# Mutating an antibody Fv against a rubrerythrin-domain protein

The target is a rubrerythrin diiron-binding domain-containing protein from an Omnitrophica bacterium, and the sequence used here may be a single domain of it. The site is mostly helical, mixing charged and hydrophobic side chains, and extends to the chain's C-terminal end.

Target sequence: MKYLRKDKFSKPFTASDILNLALEKEKSSYEFYSKIIEQTKNASLLKLLKQLKDAELGHIRAIKALISK

Starting antibody: VH: QVQLVQSGAEVKKPGSSVKVSCKASGGTFSNKEFGWVRQAPGQGLEWVGSVNLNNGKANYARKFQGRVTITADKSSNIAYMELTSLRFEDTAVYYCARDLYYRDSSGRYILTYALDVWGQGTTVTVSS VL: QSALTQPPSASGSPGQSVTISCTGTYNDSIDGNSISWYQQHAGKVPKLMIFEVSKRPSGVPDRFSGSKSGNTASLTVSGLQAEDEADYYCSSGDLVKDIMVFGGGTKLTVL

A model of the two together, with the target as the first chain:
Amino acid sequence: MKYLRKDKFSKPFTASDILNLALEKEKSSYEFYSKIIEQTKNASLLKLLKQLKDAELGHIRAIKALISK
Amino acid sequence: QVQLVQSGAEVKKPGSSVKVSCKASGGTFSNKEFGWVRQAPGQGLEWVGSVNLNNGKANYARKFQGRVTITADKSSNIAYMELTSLRFEDTAVYYCARDLYYRDSSGRYILTYALDVWGQGTTVTVSS
Amino acid sequence: QSALTQPPSASGSPGQSVTISCTGTYNDSIDGNSISWYQQHAGKVPKLMIFEVSKRPSGVPDRFSGSKSGNTASLTVSGLQAEDEADYYCSSGDLVKDIMVFGGGTKLTVL
């Protein structure tokens, strides 16, 4: 085994690390749709974008519940 | 049934600090997200912050940022709230409360930001 | 960061319905947020009455109902009873920013 410093290797991802990464990704997606919705006038597209935003919120809620467990 | 039991009343001088504890006991804990809420005499409810007892992650209301520290002891199921540089207007009852962990009709668990179980409150009086 | 505005008081006679409003500061400022309602009798700890806009915890009677339209959430108490006399607070939880805020409270009087 080559000489390896502990700080040179990232720690293994824990379940908590994975959940926090997923949470941040879902939050970013939620904010993305929120921004696009503000710029959208087409009613059919607006309805779809709001549905996608609501799905991301559902994912955020689920991930938060798992982190709290 | 889950119970939240808080530490006893405190009388403090301006400029000092107070640390309030909240022990969660009874039942099976399925959600370890806890909030701190205060109520000054004759006033409304004010959210101070929250903590997850498993990982110690805390969130704070902007008003208290820099003066409040919320911590947790996972092994004992105790949350703590410490407020520093006390002022007369910090006189209040300080509550801890548990976030509701709801299972919806599809069987999915949801964290609701709703406080369903409350401690008895801890009266903090700031007096010279 | 959004404030919630409630009327300072509300009243009704026994058997009537009363609605308490809770309005966010900005248009759509409570959109996507978790809305809850709490009852507090004088000298007692708050009790959760409604969560997720319209859901009742176990043990809360169905005469308590919640709704939301636009930037305003509402608590309706039907079949008003003397024991409903209390302070009522709404709250809004922002799941993205991880913050929570309470409304200023409404004193409900049963005449």
């Amino acid at each position: 085994m080559k000489y390896l410093r502990k700080d040179k290797f990232s720690k293994p991802f824990t379940a908590s690390d994975i959940l926090n990464l997923a949470l941040e990704k879902e939050k970013s997606s939620y904010e993305f749709y929120s921004k696009i919705i503000e710029q959208t006038k087409n009613a059919s597209l607006l309805k779809l974008l709001k549905q996608l935003k609501d799905a991301e919120l559902g994912h955020i809620r689920a991930i938060k519940a798992l982190i709290s467990k | 049934q889950v119970q939240l039991v808080q530490s006893g009343a405190e009388v403090k001088k301006p400029g000092s600090s107070v640390k309030v504890s909240c022990k969660a006991s009874g039942g099976t804990f399925s959600n370890k997200e806890f909030g701190w809420v205060r109520q000054a005499p004759g006033q409304g409810l004010e959210w101070v912050g929250s903590v997850n007892l498993n990982n110690g992650k805390a969130n704070y209301a902007r008003k208290f940022q820099g003066r409040v520290t919320i911590t947790a002891d996972k092994s004992s199921n105790i949350a703590y709230m410490e407020l520093t540089s006390l002022r007369f207007e910090d006189t209040a009852v300080y509550y801890c409360a548990r976030d509701l962990y709801y299972r919806d009709s599809s069987g999915r668990y949801i964290l609701t930001y709703a406080l369903d179980v409350w401690g008895q409150g801890t009266t903090v009086t700031v007096s010279s | 960061q959004s404030a919630l505005t409630q009327p300072p008081s509300a009243s009704g006679s026994p058997g009537q319905s009363v609605t308490i409003s809770c309005t966010g500061t900005y248009n759509d400022s409570i959109d996507g947020n978790s809305i809850s309602w709490y009852q507090q009798h004088a000298g007692k700890v708050p009790k959760l009455m409604i969560f997720e806009v319209s859901k009742r915890p176990s043990g809360v009677p169905d005469r308590f109902s919640g709704s939301k339209s636009g930037n305003t959430a509402s608590l309706t108490v039907s079949g008003l009873q003397a024991e409903d006399e209390a302070d009522y607070y709404c709250s809004s939880g922002d799941l993205v920013k991880d913050i929570m805020v309470f409304g200023g409270g409404t004193k409900l009087t049963v005449l």

All structures and binding effects described here come from computation, not from experiment. Antibody residues carry H: or L: for the heavy or light chain, while target residues have no prefix. Numbering is sequential along each chain.

At the start, the light chain supplies the salt bridges: L:D31 to K53, L:E52 to R61, and L:D98 to K27 and K64. Heavy-chain CDR-H3 lies against R61, K64 and A65, while CDR-H1 and CDR-H2 hydrogen-bond to the target's tail.

## Round 1: L:L95F

With L:L95F in CDR-L3, predicted binding is essentially unchanged. Leucine rests against R61 and K64, with a backbone hydrogen bond to K64. Phenylalanine also reaches L57 but loses that bond, so gain and loss may cancel. The starting design remains the current lead.

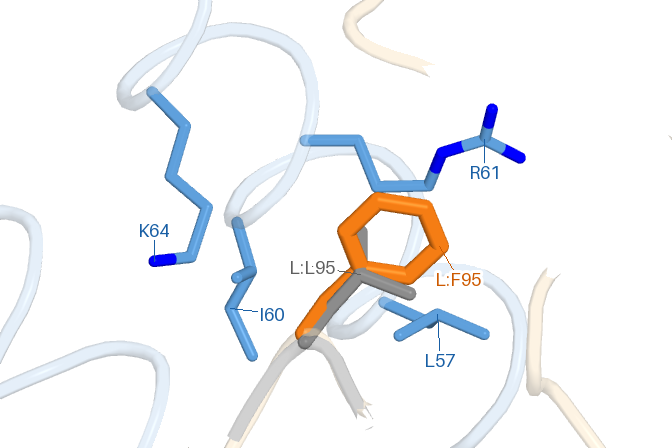
L:L95F beside L57, I60, R61 and K64, with the old side chain gray, the new one orange and target residues blue. Dashes in these pictures mark polar contacts in a single prediction; the text goes by what most predictions agree on, which may be fewer bonds.

## Round 2: H:N31L

The CDR-H1 mutation H:N31L ranks about level with the current lead and is not kept. Neither the polar amide nor the hydrophobic leucine makes a lasting contact with the target.

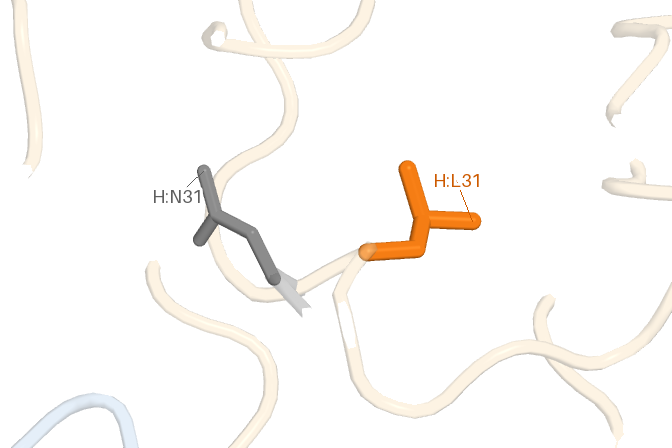
H:N31L, with the old binder overlaid on the new pose and no target residue close enough to draw.

## Round 3: L:D98N

L:D98N in CDR-L3 is predicted to impair binding and is dropped. Aspartate pairs with K27 and K64, whereas the asparagine variant cannot be placed reliably on the target. Because the two side chains are similar in size, the missing negative charge is the likely cause.

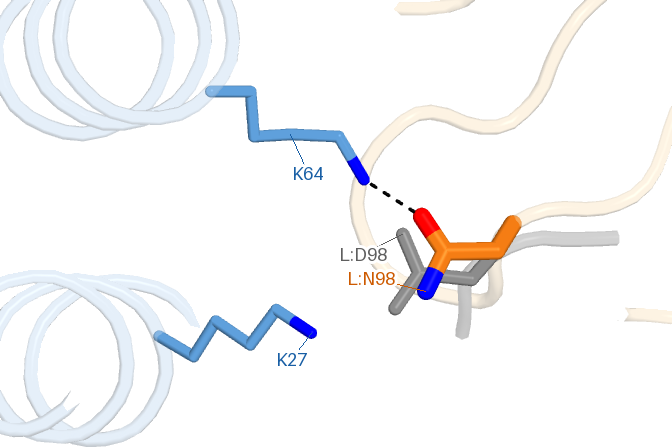
L:D98N with target residues K27 and K64.

## Round 4: H:Y101F

H:Y101F in CDR-H3 leaves predicted binding about the same. Tyrosine only grazes A65 and K69. Without the hydroxyl, the ring settles against A65, but this brings no clear advantage and tyrosine stays.

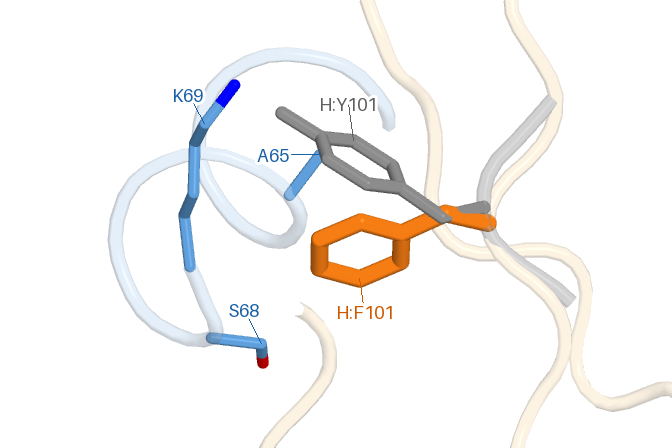
H:Y101F beside A65, S68 and K69.

## Round 5: H:Y113S

Expected affinity holds steady with H:Y113S, also in CDR-H3. Serine gives up tyrosine's hydrogen bond to K64. Contacts appearing elsewhere may compensate: H:K32 with S68, H:N54 with the I67 backbone, and H:I110 with A62. The current lead stands.

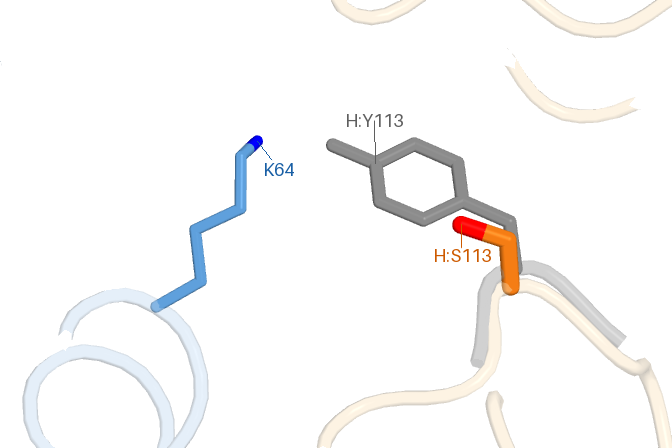
H:Y113S with target residue K64.

## Round 6: H:L111Y and L:L95Y

Together, H:L111Y in CDR-H3 and L:L95Y in CDR-L3 are predicted to stabilize the complex, and this design becomes the current lead. H:Y111 keeps leucine's contacts with K64 and A65, extends to S68 and forms a main-chain hydrogen bond with R61. L:Y95 spreads beyond R61 and K64 onto L57 and I60, and trades the backbone bond to K64 for a hydrogen bond to R61.

Elsewhere, H:N52 gains a bond to the I67 backbone, while H:Y113 loses its bond to K64 and L:V96 its packing against K27. The larger rings probably cover the helix better, though neither mutation can be credited alone.

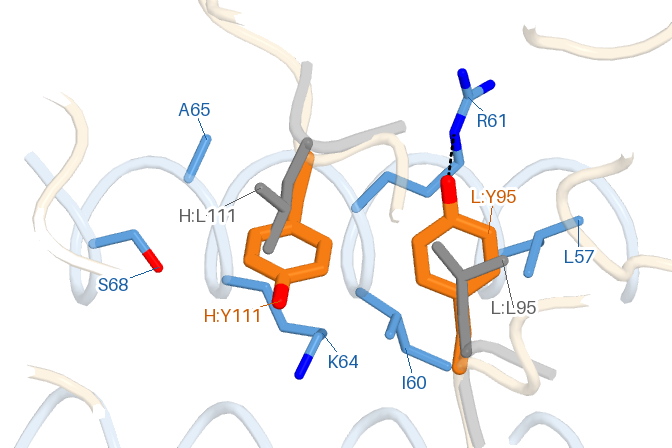
L:L95Y and H:L111Y with L57, I60, R61, K64, A65 and S68.

## Round 7: H:N55F

H:N55F in CDR-H2 ranks lower than the current lead and is discarded. Asparagine brushes S16 and I67, and phenylalanine presses more fully against both. The added contact does not explain the result.

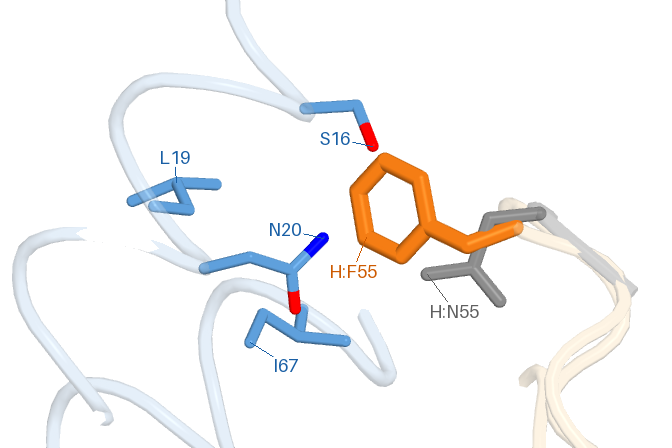
H:N55F near S16, L19, N20 and I67.

## Round 8: H:K32S

H:K32S in CDR-H1 is expected to reduce affinity greatly, so lysine stays. Its backbone hydrogen-bonds to that of S68. Serine could make the same bond, but the variant has no dependable bound structure, leaving the cause uncertain.

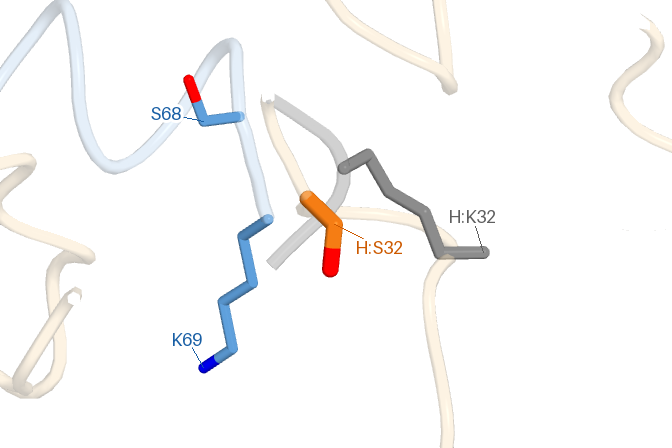
H:K32S overlaid on the earlier design's pose, beside S68 and K69.

## Round 9: H:Y101L

With H:Y101L in CDR-H3, predicted binding is improved, and the mutation joins the current lead. Where tyrosine only skimmed K69, leucine nestles against A65, S68 and K69, although H:E33 loses its hydrogen bond to S68. Phenylalanine made no difference in an earlier background, which suggests that a smaller, branched side chain fits this helix end better than a ring.

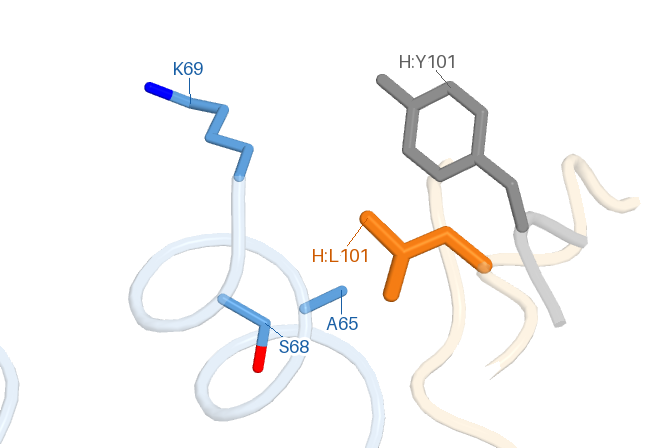
H:Y101L beside A65, S68 and K69.

## Round 10: H:K32S

Repeated with H:L101 in place, H:K32S again ranks far lower and is rejected. The current lead has the main-chain bond from H:K32 to S68, while the variant's position on the target is once more uncertain. The penalty therefore holds in both backgrounds.

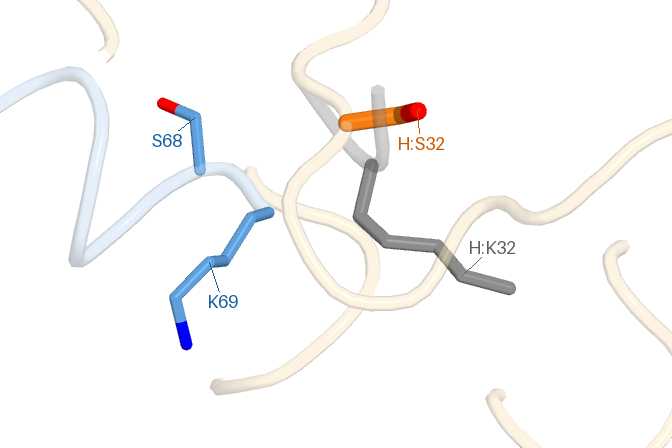
H:K32S superimposed on the earlier design's pose, with S68 and K69.

## Round 11: L:D98T

L:D98T in CDR-L3 is predicted to destabilize the complex severely, and aspartate is retained. Threonine hydrogen-bonds to K27, but the salt bridges to K27 and K64 are gone. As with asparagine, a neutral polar group appears to be a poor substitute for a carboxylate beside these lysines.

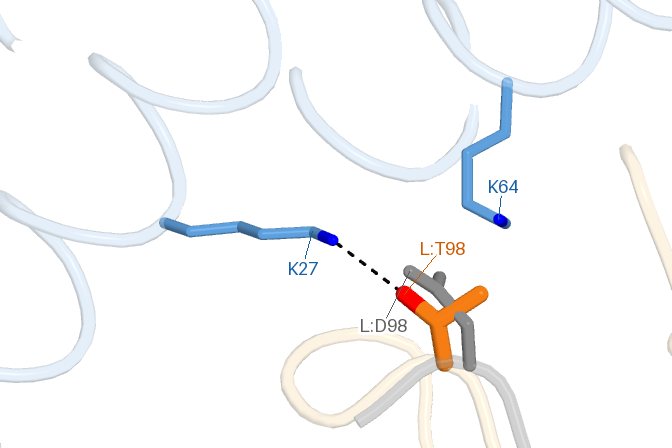
L:D98T with target residues K27 and K64.

## Round 12: H:K32S and L:Y95F

Predicted binding is reduced when H:K32S and L:Y95F are combined, and neither is kept. L:F95 still meets L57, R61 and K64 but no longer I60. Nearby, H:I110 loses contact with R61, the bonding of H:Y111 to R61 shifts, and H:N54 replaces H:N52 at the I67 backbone.

H:S32 preserves the main-chain bond to S68, so that bond alone seems unable to explain the preference for lysine. The effect of removing the tyrosine hydroxyl cannot be separated out here.

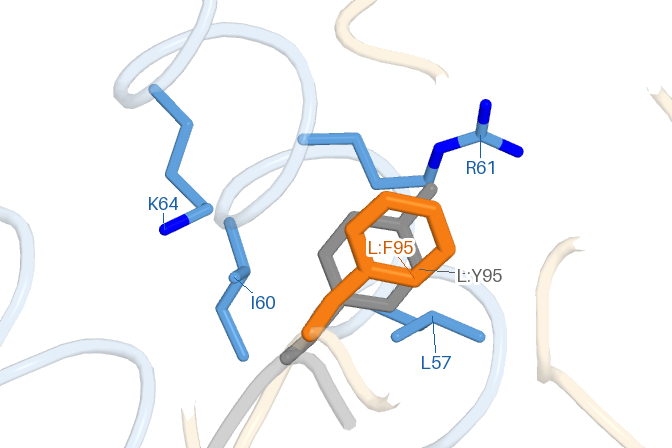
L:Y95F with L57, I60, R61 and K64.

## Round 13: L:G32M

L:G32M in CDR-L1 is expected to reduce affinity and is set aside. Glycine lightly touches Y30 and L57, whereas methionine finds no stable partner. The salt bridge from L:D31 to K53 disappears, and L:D28 comes near the similarly charged E38. The added bulk may be rearranging the loop.

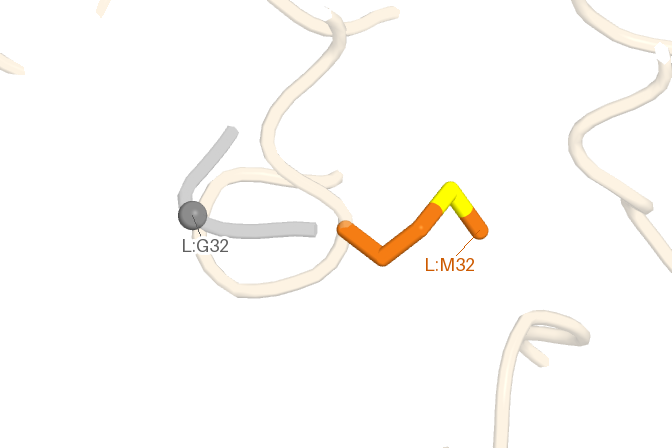
L:G32M, with the old binder overlaid on the new pose and no target residue within drawing range.

## Round 14: H:F29S

The CDR-H1 mutation H:F29S is predicted to impair binding, so the current lead stands. Neither residue engages the target steadily, yet H:K32 loses its bond to S68, H:N52 its bond to I67, and H:L101 its contact with A65. H:Y113 and L:Y95 gain hydrogen bonds to K64. Phenylalanine plausibly supports the loop from within the antibody.

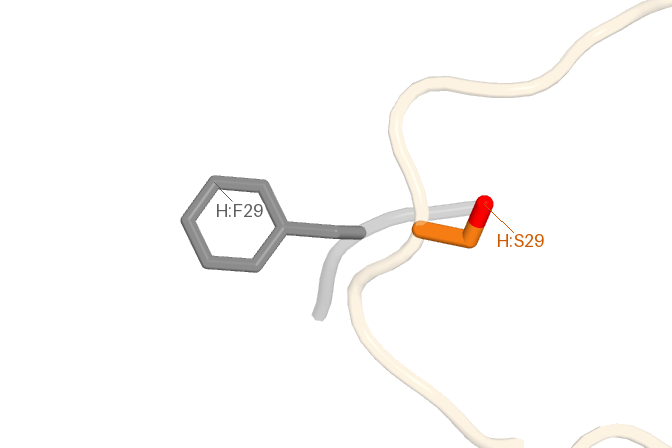
H:F29S, with the old binder superimposed on the new pose and no target residue near enough to show.

## Round 15: H:I110L

H:I110L in CDR-H3 leaves predicted binding effectively unchanged and is not adopted. Both isomers lie against R61, and leucine also reaches A62. The position seems to accept either branching pattern.

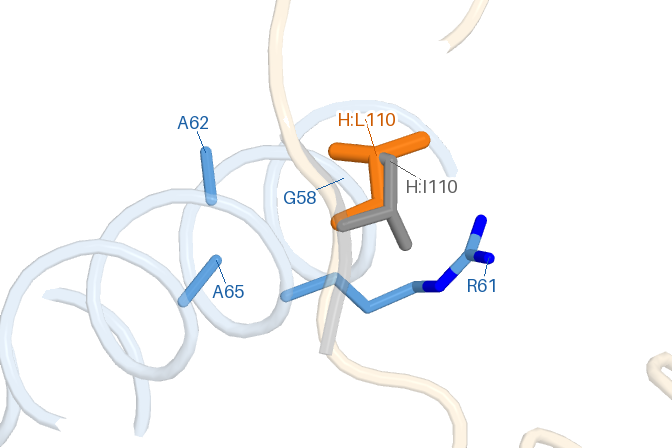
H:I110L beside G58, R61, A62 and A65.

## Round 16: H:D99N

H:D99N in CDR-H3 is expected to enhance affinity and enters the current lead. Neither side chain has a persistent target contact. However, H:E33 regains its hydrogen bond to S68, H:N54 bonds to the I67 backbone, and H:Y111 leans onto R61. Removing the charge may help indirectly, by letting the loops settle differently.

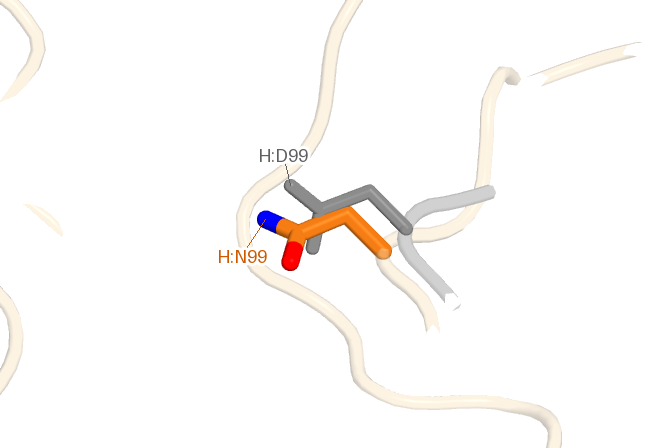
H:D99N, with no target residue close enough to draw.

## The resulting design

The best design overall carries H:D99N, H:Y101L, H:L111Y and L:L95Y. It ranks far higher than the start, and its interface is predicted with confidence.

Final antibody: VH: QVQLVQSGAEVKKPGSSVKVSCKASGGTFSNKEFGWVRQAPGQGLEWVGSVNLNNGKANYARKFQGRVTITADKSSNIAYMELTSLRFEDTAVYYCARNLLYRDSSGRYIYTYALDVWGQGTTVTVSS VL: QSALTQPPSASGSPGQSVTISCTGTYNDSIDGNSISWYQQHAGKVPKLMIFEVSKRPSGVPDRFSGSKSGNTASLTVSGLQAEDEADYYCSSGDYVKDIMVFGGGTKLTVL

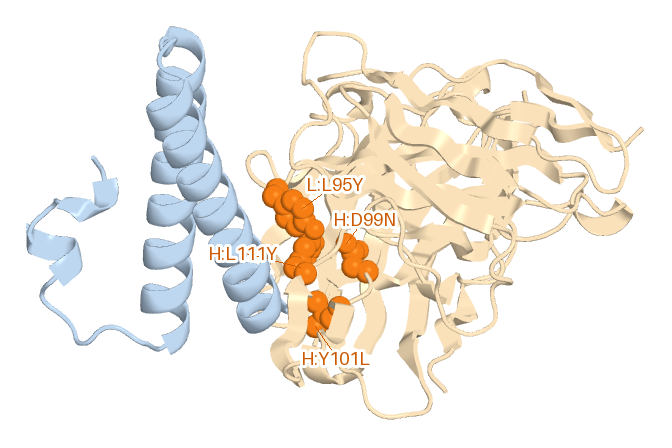
The whole final complex, with the target pale blue, the binder pale orange and side chains that differ from the start as orange spheres.

## What this target wants from a binder

The predictions favor acidic side chains facing the target's basic ones. The clearest case is L:D98, paired with K27 and K64, where both neutral replacements rank lower. L:D31 and L:E52 bridge to K53 and R61, though neither is tested directly. At H:99, which has no steady partner on the target, neutral asparagine is preferred to aspartate.

Along the helix from L57 to S68, the predictions favor tyrosines at L:95 and H:111, introduced as a pair. Their rings can cover hydrophobic residues and the aliphatic stems of R61 and K64. Leucine suits H:101 beside A65, while H:K32, H:E33, H:N52 and H:N54 hold the target's tail through hydrogen bonds. H:31, H:110 and H:113 tolerate the substitutions tried.

The changes to avoid, by these predictions, are loss of charge at L:98, serine at H:29 or H:32, methionine at L:32 and phenylalanine at H:55. Extra contact is not enough by itself, and residues that appear to shape the loops deserve as much care as those touching the target.